# Fitting antibody loops to an AraC/XylS-type helix-turn-helix protein

How can a binder cover exposed nonpolar side chains while satisfying the charged and polar groups beside them? This largely helical site, on an HTH araC/xylS-type domain-containing protein from Prauserella muralis, mixes leucine, valine and tyrosine with arginine, glutamate and glutamine.

Target sequence: MSAMIGKDCGQPAVVLRAVRLMERDPRLGTEKLNALLREAGVGRAVFDDEFALYVGMAPYEYLRVLRLSQVHAELAAARPERTRPEAVARRWGFRYGTAFVRWYSQQFAELPAQTLRG

Starting antibody Fv: VH: EVQLVESGGGLVQPGRSLRLSCAASGFTFFFYAMHWVRQVPGKGLEWVSGITRISDEIGYVKSVKGRFTISRDNAKNSLYLQMNSLRAEDTALYYCVKLEKLLGSPPTGLSWGQGTLVTVSS VL: DIQMTQSPSTLSASVGDRVTITCRASQSIGNNLAWYQQKPGKAPKFLIYKASRLRRGTPSRFSGSGDGTEFSLTISSLQPDDFATYYCLELSDVSFTFGQGTKVEIK

This is the structural model for those sequences.
């Protein structure tokens, strides 16, 4: 059953491959994604629709979720006195501001500083 | 913020089937493993089944294996439990449970729904 | 299969008492142990994860300790809000293992 999910109408197999590629590289660029789609013979519009259906969000949103998770993991493992949340966020492609803090707190139910203290 | 709303419980005869649903909101559903846990009123908690984010690993307690099927529909933010060949001992309050485990991190807790009551009796 | 055994099964105490509950795992689980609280008619409330780390919102009178196979939950000064049933549990992506519970009753 799981191998058959979405098989005929957007092929969950390509979505699962993309998910795994993104998880290995949360900063995945458009070029690598497009190469995967060309190899699979799947158009971008079809892929985006199937990705959103299966994952529940757009590919760029999922990549953001993955990068936020990397920030969280670094803050959770860090020494509070030697770590600045702003620098960790920047390493993962975020500008530290209101939008980043909103996305972070929506995902983790805590602020970056709270994770660091943790 | 995190909301888990179970439905589909009821009174059924032994040998019949029931399908439980759990509607999730307030978090990114795809990102979390999900579980069913049941409790006979006045008794302890019993884990029933769990499913990973992409449904690539599934677990069941021995007493339900082969009779119950857990599934999830990430597009609908929903968790399901198909319960076939129901028995009197399956009578319990069934909770939808979110494992508070972020990708790459250890679990930090559980979030629970309010439960849906399943009664299996003649 | 891992089994979790709690003791005592029931504990009577007065407000202000120091209360300790123990949990034994049938094989080593490292520090992968959580504690939660359940009151009648309510969903369980998570208190402690990784054996000793308080979940956000858990009062500081709660503490956990242990590693390997033996773990404890301590309430330093029991409050009226603390009488409940307490469970230890081990968590994974595809299974949970619960202890049988310890009911804390006010004397």
């Amino acid at each position: 059953m799981s191998a058959m999910i979405g098989k005929d109408c957007g092929q969950p197999a390509v979505v699962l491959r993309a998910v795994r590629l993104m998880e290995r590289d949360p900063r995945l660029g458009t070029e690598k994604l497009n190469a995967l789609l060309r190899e699979a013979g799947v158009g971008r519009a079809v892929f985006d629709d199937e990705f959103a259906l299966y994952v529940g969000m757009a590919p760029y949103e999922y990549l953001r979720v993955l990068r936020l998770s990397q920030v969280h993991a670094e803050l959770a493992a860090a020494r509070p006195e030697r770590t600045r949340p702003e620098a960790v966020a920047r390493r993962w492609g975020f500008r530290y501001g209101t939008a980043f803090v909103r996305w972070y707190s929506q995902q983790f139910a805590e602020l970056p500083a709270q994770t660091l203290r943790g | 913020e995190v909301q888990l709303v179970e439905s589909g419980g009821g009174l059924v005869q032994p040998g019949r089937s029931l399908r439980l649903s759990c509607a999730a909101s307030g978090f990114t559903f795809f990102f979390y493993a999900m579980h069913w846990v049941r409790q006979v009123p006045g008794k302890g908690l019993e884990w029933v089944s769990g499913i990973t984010r992409i449904s690539d690993e599934i677990g069941y307690v021995k007493s339900v294996k082969g009779r119950f099927t857990i599934s999830r529909d990430n597009a609908k933010n929903s968790l399901y439990l198909q319960m076939n060949s129901l028995r009197a001992e399956d009578t319990a309050l069934y909770y939808c449970v979110k494992l508070e485990k972020l990708l790459g991190s250890p679990p930090t807790g559980l979030s629970w729904g309010q439960g849906t009551l399943v009664t299996v009796s003649s | 299969d891992i089994q979790m055994t709690q003791s005592p099964s029931t504990l009577s105490a007065s407000v202000g008492d120091r209360v300790t509950i123990t949990c034994r795992a049938s094989q080593s689980i490292g520090n992968n142990l959580a504690w939660y609280q359940q009151k009648p008619g309510k969903a369980p409330k998570f208190l402690i994860y990784k054996a000793s780390r308080l979940r956000r919102g858990t009062p500081s009178r709660f503490s956990g300790s242990g590693d390997g196979t033996e773990f404890s939950l301590t309430i330093s000064s029991l409050q009226p809000d603390d009488f409940a049933t307490y469970y230890c549990l081990e968590l994974s992506d595809v299974s949970f293992t619960f202890g049988q519970g310890t009911k804390v009753e006010i004397k």

Every structure and outcome described here is computed, not measured. Antibody residues are marked heavy or light and numbered sequentially along each chain; all other residues belong to the target. Each candidate is built on, and compared with, the best design so far.

## Heavy R53H + I54L + G104E

Heavy R53 forms a salt bridge with target E23 and a hydrogen bond with Y62. Heavy I54 rests against target L16, while heavy G104 has no lasting contact.

Together the changes give a predicted gain and are kept. The antibody shifts: heavy H53 hydrogen-bonds to target E23, heavy L54 meets target V19 and R20, and heavy E104 grazes target S69, Q70 and A73. The salt bridge appears dispensable, but no single change can take the credit.

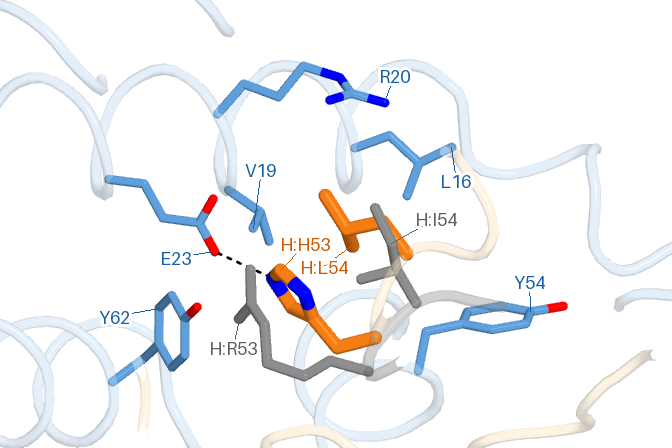
Heavy I54L and R53H with target L16, V19, R20, E23, Y54 and Y62, showing old side chains in gray, new ones in orange and target residues in blue. The close-ups each come from a single predicted structure, whose polar contacts are dashed; the text counts only contacts that most of the models share.

## Heavy E104P

Proline replaces the glutamate that brushes target S69, Q70 and A73. A predicted loss follows, so glutamate stays. Heavy P104 contacts only target A73, suggesting that its rigid ring fits this helix poorly in the current pose.

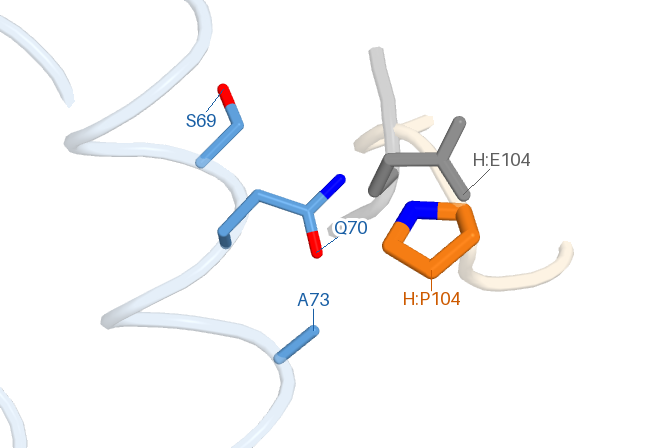
Heavy E104P beside target S69, Q70 and A73.

## Heavy D56Y + L103F + E104W

Heavy D56 pairs with the charge of target R20, heavy L103 lies against target L66 and S69, and heavy E104 skims the same helix.

With all three aromatic, the prediction is essentially unchanged, and the candidate is set aside. Heavy Y56 leans on target R20, heavy F103 covers target Y62, V65, L66 and S69, and heavy W104 meets target L66, S69 and Q70. The added packing may merely offset the lost salt bridge.

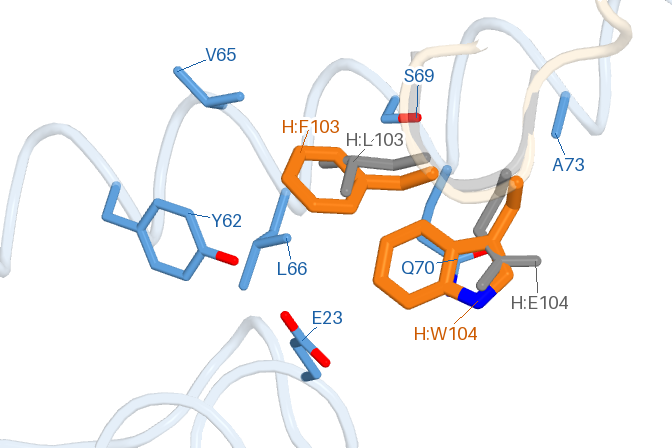
Heavy L103F and E104W with target E23, Y62, V65, L66, S69, Q70 and A73.

## Heavy F30V + heavy E104P + light F96L

Heavy F30 sits against target V19, V55 and Y62. Heavy E104 makes its glancing contacts, and light F96 has no steady target partner.

This combination brings a predicted gain and becomes the best design so far. In a shifted pose, heavy V30 retains target V55 and Y62, while heavy P104 fits against target S69, Q70 and A73. New hydrogen bonds join heavy T28 to target Q107 and heavy H53 to target Y62, and heavy D56 reaches target L16. Light L96 remains unengaged.

Proline alone is unfavorable, so context matters. The smaller valine may let the antibody settle where proline fits, although that change is not isolated.

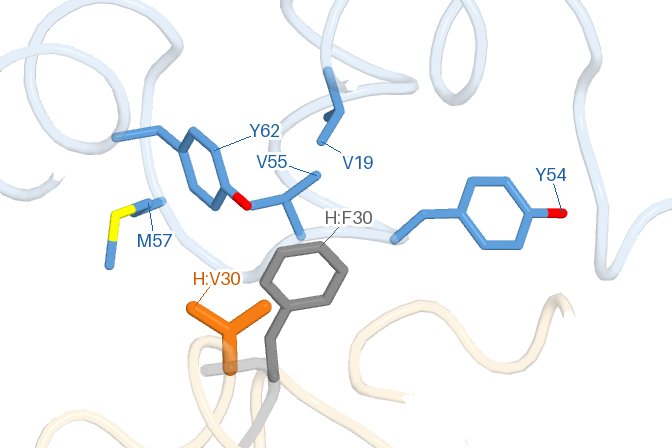
Heavy F30V among target V19, Y54, V55, M57 and Y62.

## Light D93S

Light D93, in CDR-L3, has no persistent target contact. Changing it to serine causes a large predicted loss, and aspartate is retained. Serine finds no target partner either, and heavy L102 loses contact with target S69. An indirect effect on loop shape is possible, but the contacts do not explain the size of the loss.

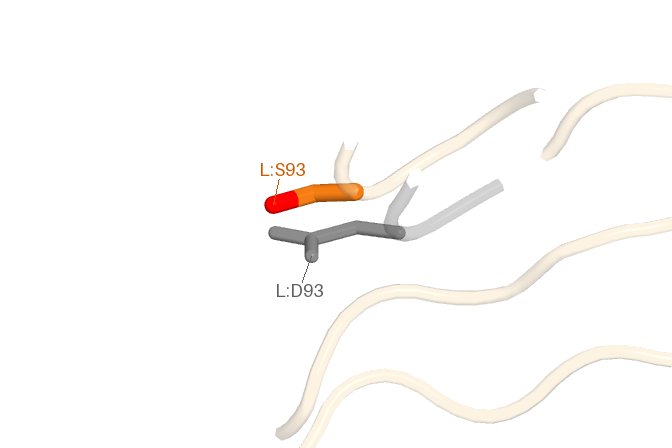
Light D93S, with no target residue near enough to draw.

## Heavy S55D

Heavy S55 is linked to target Q11 by a backbone hydrogen bond. Aspartate produces a large predicted loss and is rejected. It only grazes target Q11, and the pose moves, separating heavy T28 from target Q107 and heavy P104 from target S69. A larger side chain may disturb the loop geometry that the backbone bond requires.

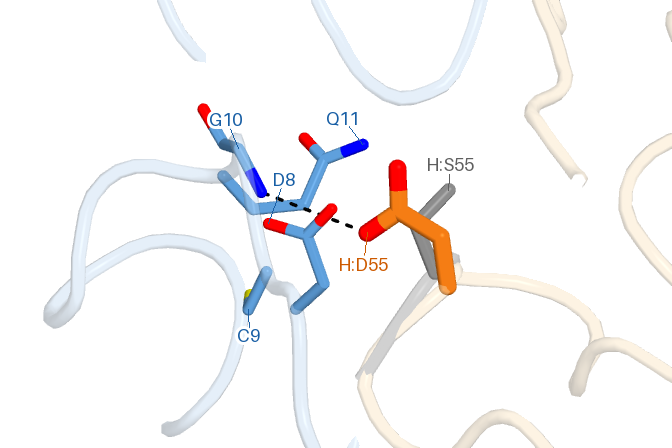
Heavy S55D near target D8, C9, G10 and Q11.

## Heavy F31V

The ring of heavy F31 spans target M57, Y62, V65 and L66. With valine, the predicted loss is large, so phenylalanine stays. The antibody can no longer be placed reliably, leaving its new contacts unknown. Valine is probably too short to cover this nonpolar patch.

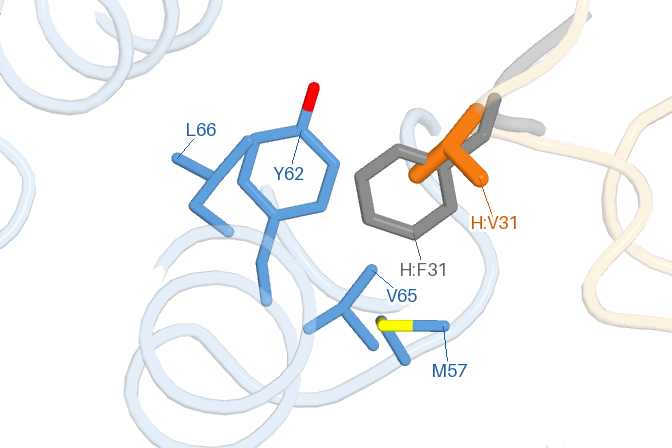
Heavy F31V with target M57, Y62, V65 and L66.

## Heavy T28L

Heavy T28 hydrogen-bonds to target Q107. Leucine leaves the prediction about level and is not adopted. It contacts target V65, while heavy L102 loses target F108 and heavy L103 loses its backbone bond to target S69. New nonpolar packing seems to balance what is given up.

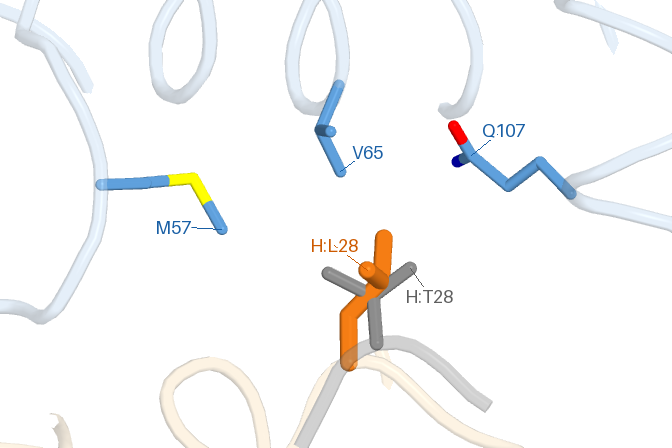
Heavy T28L beside target M57, V65 and Q107.

## Heavy F31I + H53Y + P104S

Heavy F31 covers the nonpolar patch, heavy H53 bonds to target E23 and Y62, and heavy P104 lies along target S69, Q70 and A73.

The candidate suffers a large predicted loss and is discarded. No dependable pose emerges. Losing the phenylalanine ring could suffice, as heavy F31V suggests, but the bulkier tyrosine and more flexible serine may contribute.

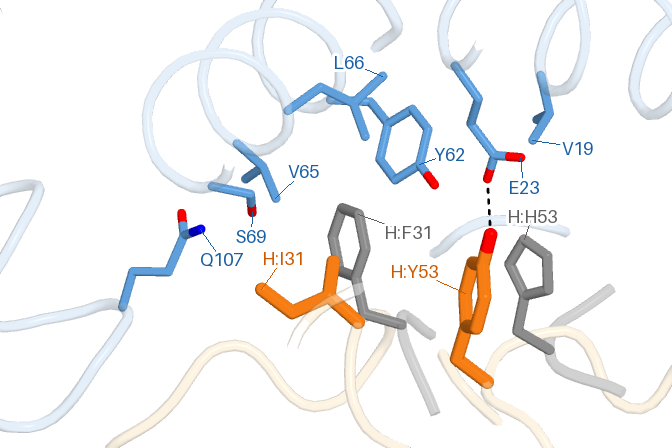
Heavy F31I and H53Y with target V19, E23, Y62, V65, L66, S69 and Q107.

## Heavy D56E + heavy L103V + light R56G

Heavy D56 touches target L16 and forms a salt bridge with R20. Heavy L103 has a backbone bond to target S69, and light R56 just reaches target G118.

A large predicted loss rules out this set, and the pose is too uncertain to read. Glutamate keeps the charge but lengthens its reach, valine branches nearer the backbone, and glycine removes a side chain. Any of these could be responsible.

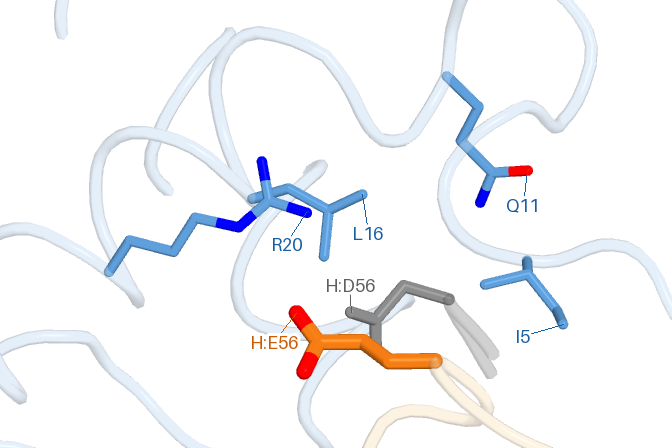
Heavy D56E near target I5, Q11, L16 and R20.

## Heavy V30F + heavy L54I + light R55Q

Heavy V30 contacts target V55 and Y62, and heavy L54 contacts target V19. Both revert to their starting residues, while light R55, which lacks a steady target contact, becomes glutamine.

The result is a large predicted loss, and nothing is kept. Heavy F30 regains target V19, heavy I54 meets target L16 and R20, and light Q55 stays unengaged. As the pose shifts, heavy T28 loses target Q107 and heavy F31 loses target L66. The reversions may unseat the rest of CDR-H1, though the light change could also matter.

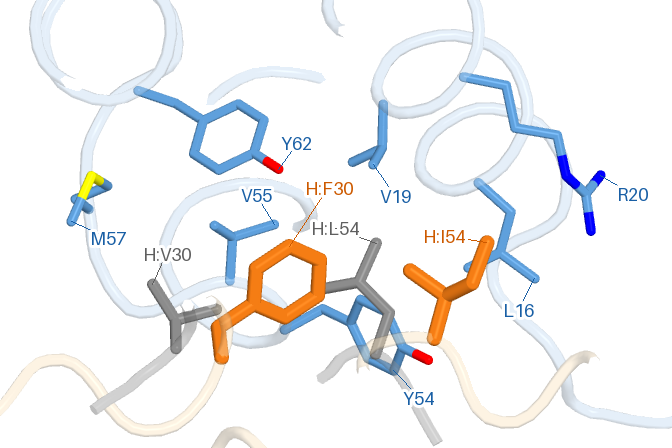
Heavy L54I and V30F with target L16, V19, R20, Y54, V55, M57 and Y62.

## Heavy V30I + L54G + L103P

Heavy V30 and L54 together cover target V19, V55 and Y62, while heavy L103 makes its backbone bond to target S69.

These changes are dropped after a large predicted loss, with no trustworthy pose. Glycine removes nonpolar surface, proline restricts the backbone and lacks an amide hydrogen, and isoleucine adds bulk. Each is a plausible cause, but their effects cannot be separated.

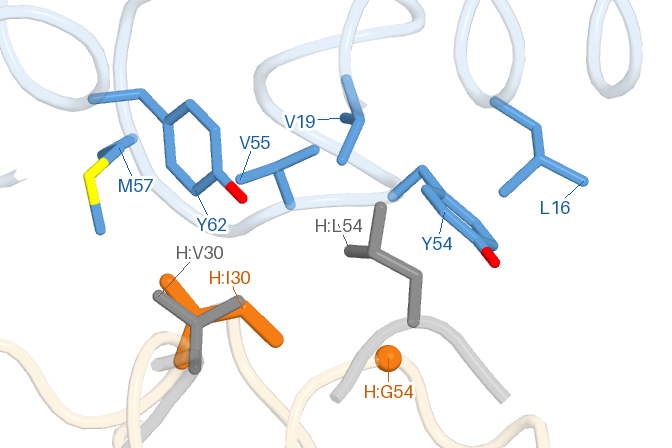
Heavy L54G and V30I with target L16, V19, Y54, V55, M57 and Y62.

## Heavy V30F + L54I + P104G

The two reversions again replace residues touching target V19, V55 and Y62. Glycine also replaces the proline lying against target S69, Q70 and A73.

The outcome is a predicted loss, so the best design so far stands. Heavy F30 and I54 make the same contacts as in the earlier reversion, and heavy G104 only brushes target S69 and A73. The shifted antibody gains packing from heavy A75 and L103, but heavy T28, F31 and H53 lose target Q107, L66 and Y62, respectively. The recurring pattern suggests that heavy V30 and L54, as a pair, help position their neighbors.

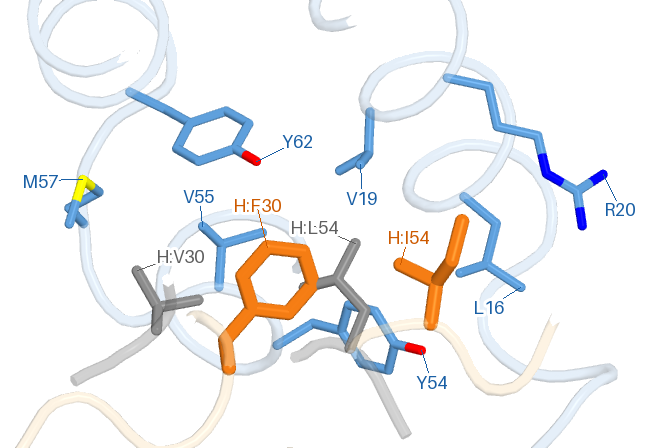
Heavy L54I and V30F among target L16, V19, R20, Y54, V55, M57 and Y62.

## Heavy S55N

Asparagine replaces the serine that shares a backbone bond with target Q11. This gives a predicted loss, and serine remains. Heavy N55 scarcely reaches target Q11. Since both asparagine and aspartate lose the bond, size or backbone preference probably matters, with charge perhaps explaining aspartate's greater cost.

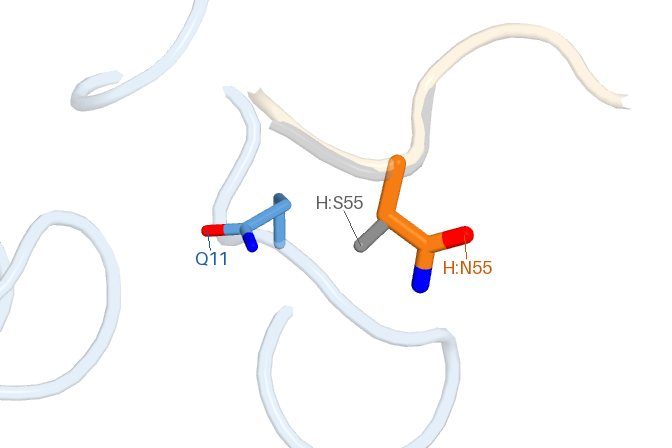
Heavy S55N beside target Q11.

## Heavy E100N

Heavy E100, in CDR-H3, has no stable target contact. Asparagine yields a predicted gain and is carried forward. It has no steady target partner either, so direct contacts offer no explanation. Removing a negative charge may favor the loop's bound shape.

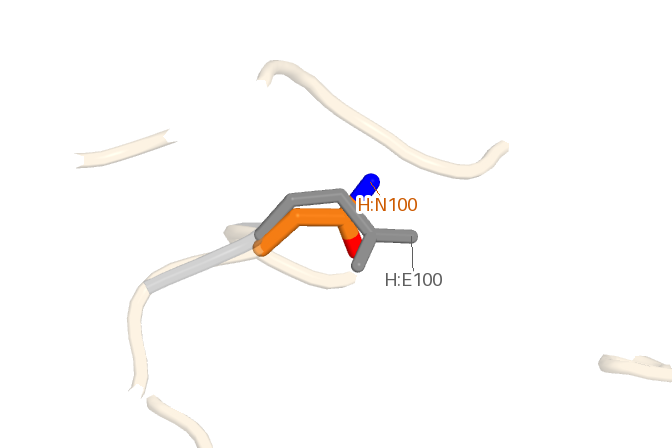
Heavy E100N, with no target residue close enough to show.

## Heavy F30V + R53H + I54L + E100N + G104P, with light F96L

These accumulated changes define the best design overall, which shows a large predicted gain over the start and a confidently modelled interface.

Final sequence: VH: EVQLVESGGGLVQPGRSLRLSCAASGFTFVFYAMHWVRQVPGKGLEWVSGITHLSDEIGYVKSVKGRFTISRDNAKNSLYLQMNSLRAEDTALYYCVKLNKLLPSPPTGLSWGQGTLVTVSS VL: DIQMTQSPSTLSASVGDRVTITCRASQSIGNNLAWYQQKPGKAPKFLIYKASRLRRGTPSRFSGSGDGTEFSLTISSLQPDDFATYYCLELSDVSLTFGQGTKVEIK

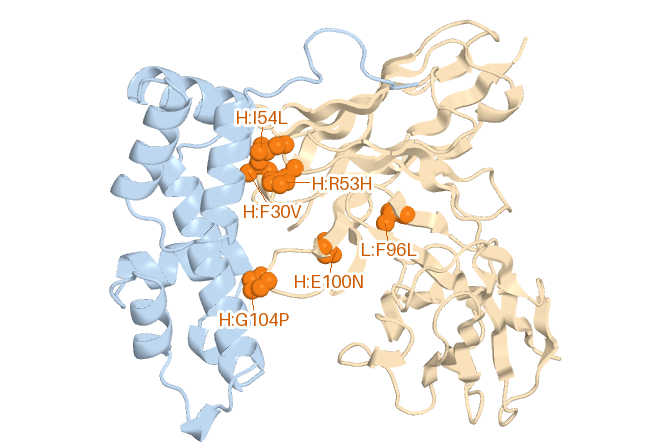
The final complex, with the target pale blue, the antibody pale orange and side chains that differ from the start as orange spheres.

The predictions favor an interface carried by the heavy loops. The target's nonpolar patch prefers the aromatic ring of heavy F31, alongside compact heavy V30 and aliphatic heavy L54, which finally touches target L16, V19 and V55. Polar groups need partners: heavy H53 for target E23 and Y62, acidic heavy D56 for target R20, and small heavy S55 for the backbone bond with target Q11. Heavy T28 bonds to target Q107, although leucine is tolerated.

In CDR-H3, the favored arrangement sets heavy L102 against target S69 and F108, preserves the backbone bond of heavy L103, and places neutral asparagine at heavy 100. Heavy P104 suits the target helix only in the company of other changes.

The predictions argue against shrinking heavy F31, enlarging heavy S55 or reverting heavy 30 and 54 together, and added aromatic bulk brings no clear benefit. Residues without direct contacts, such as light D93, also deserve care before they are changed.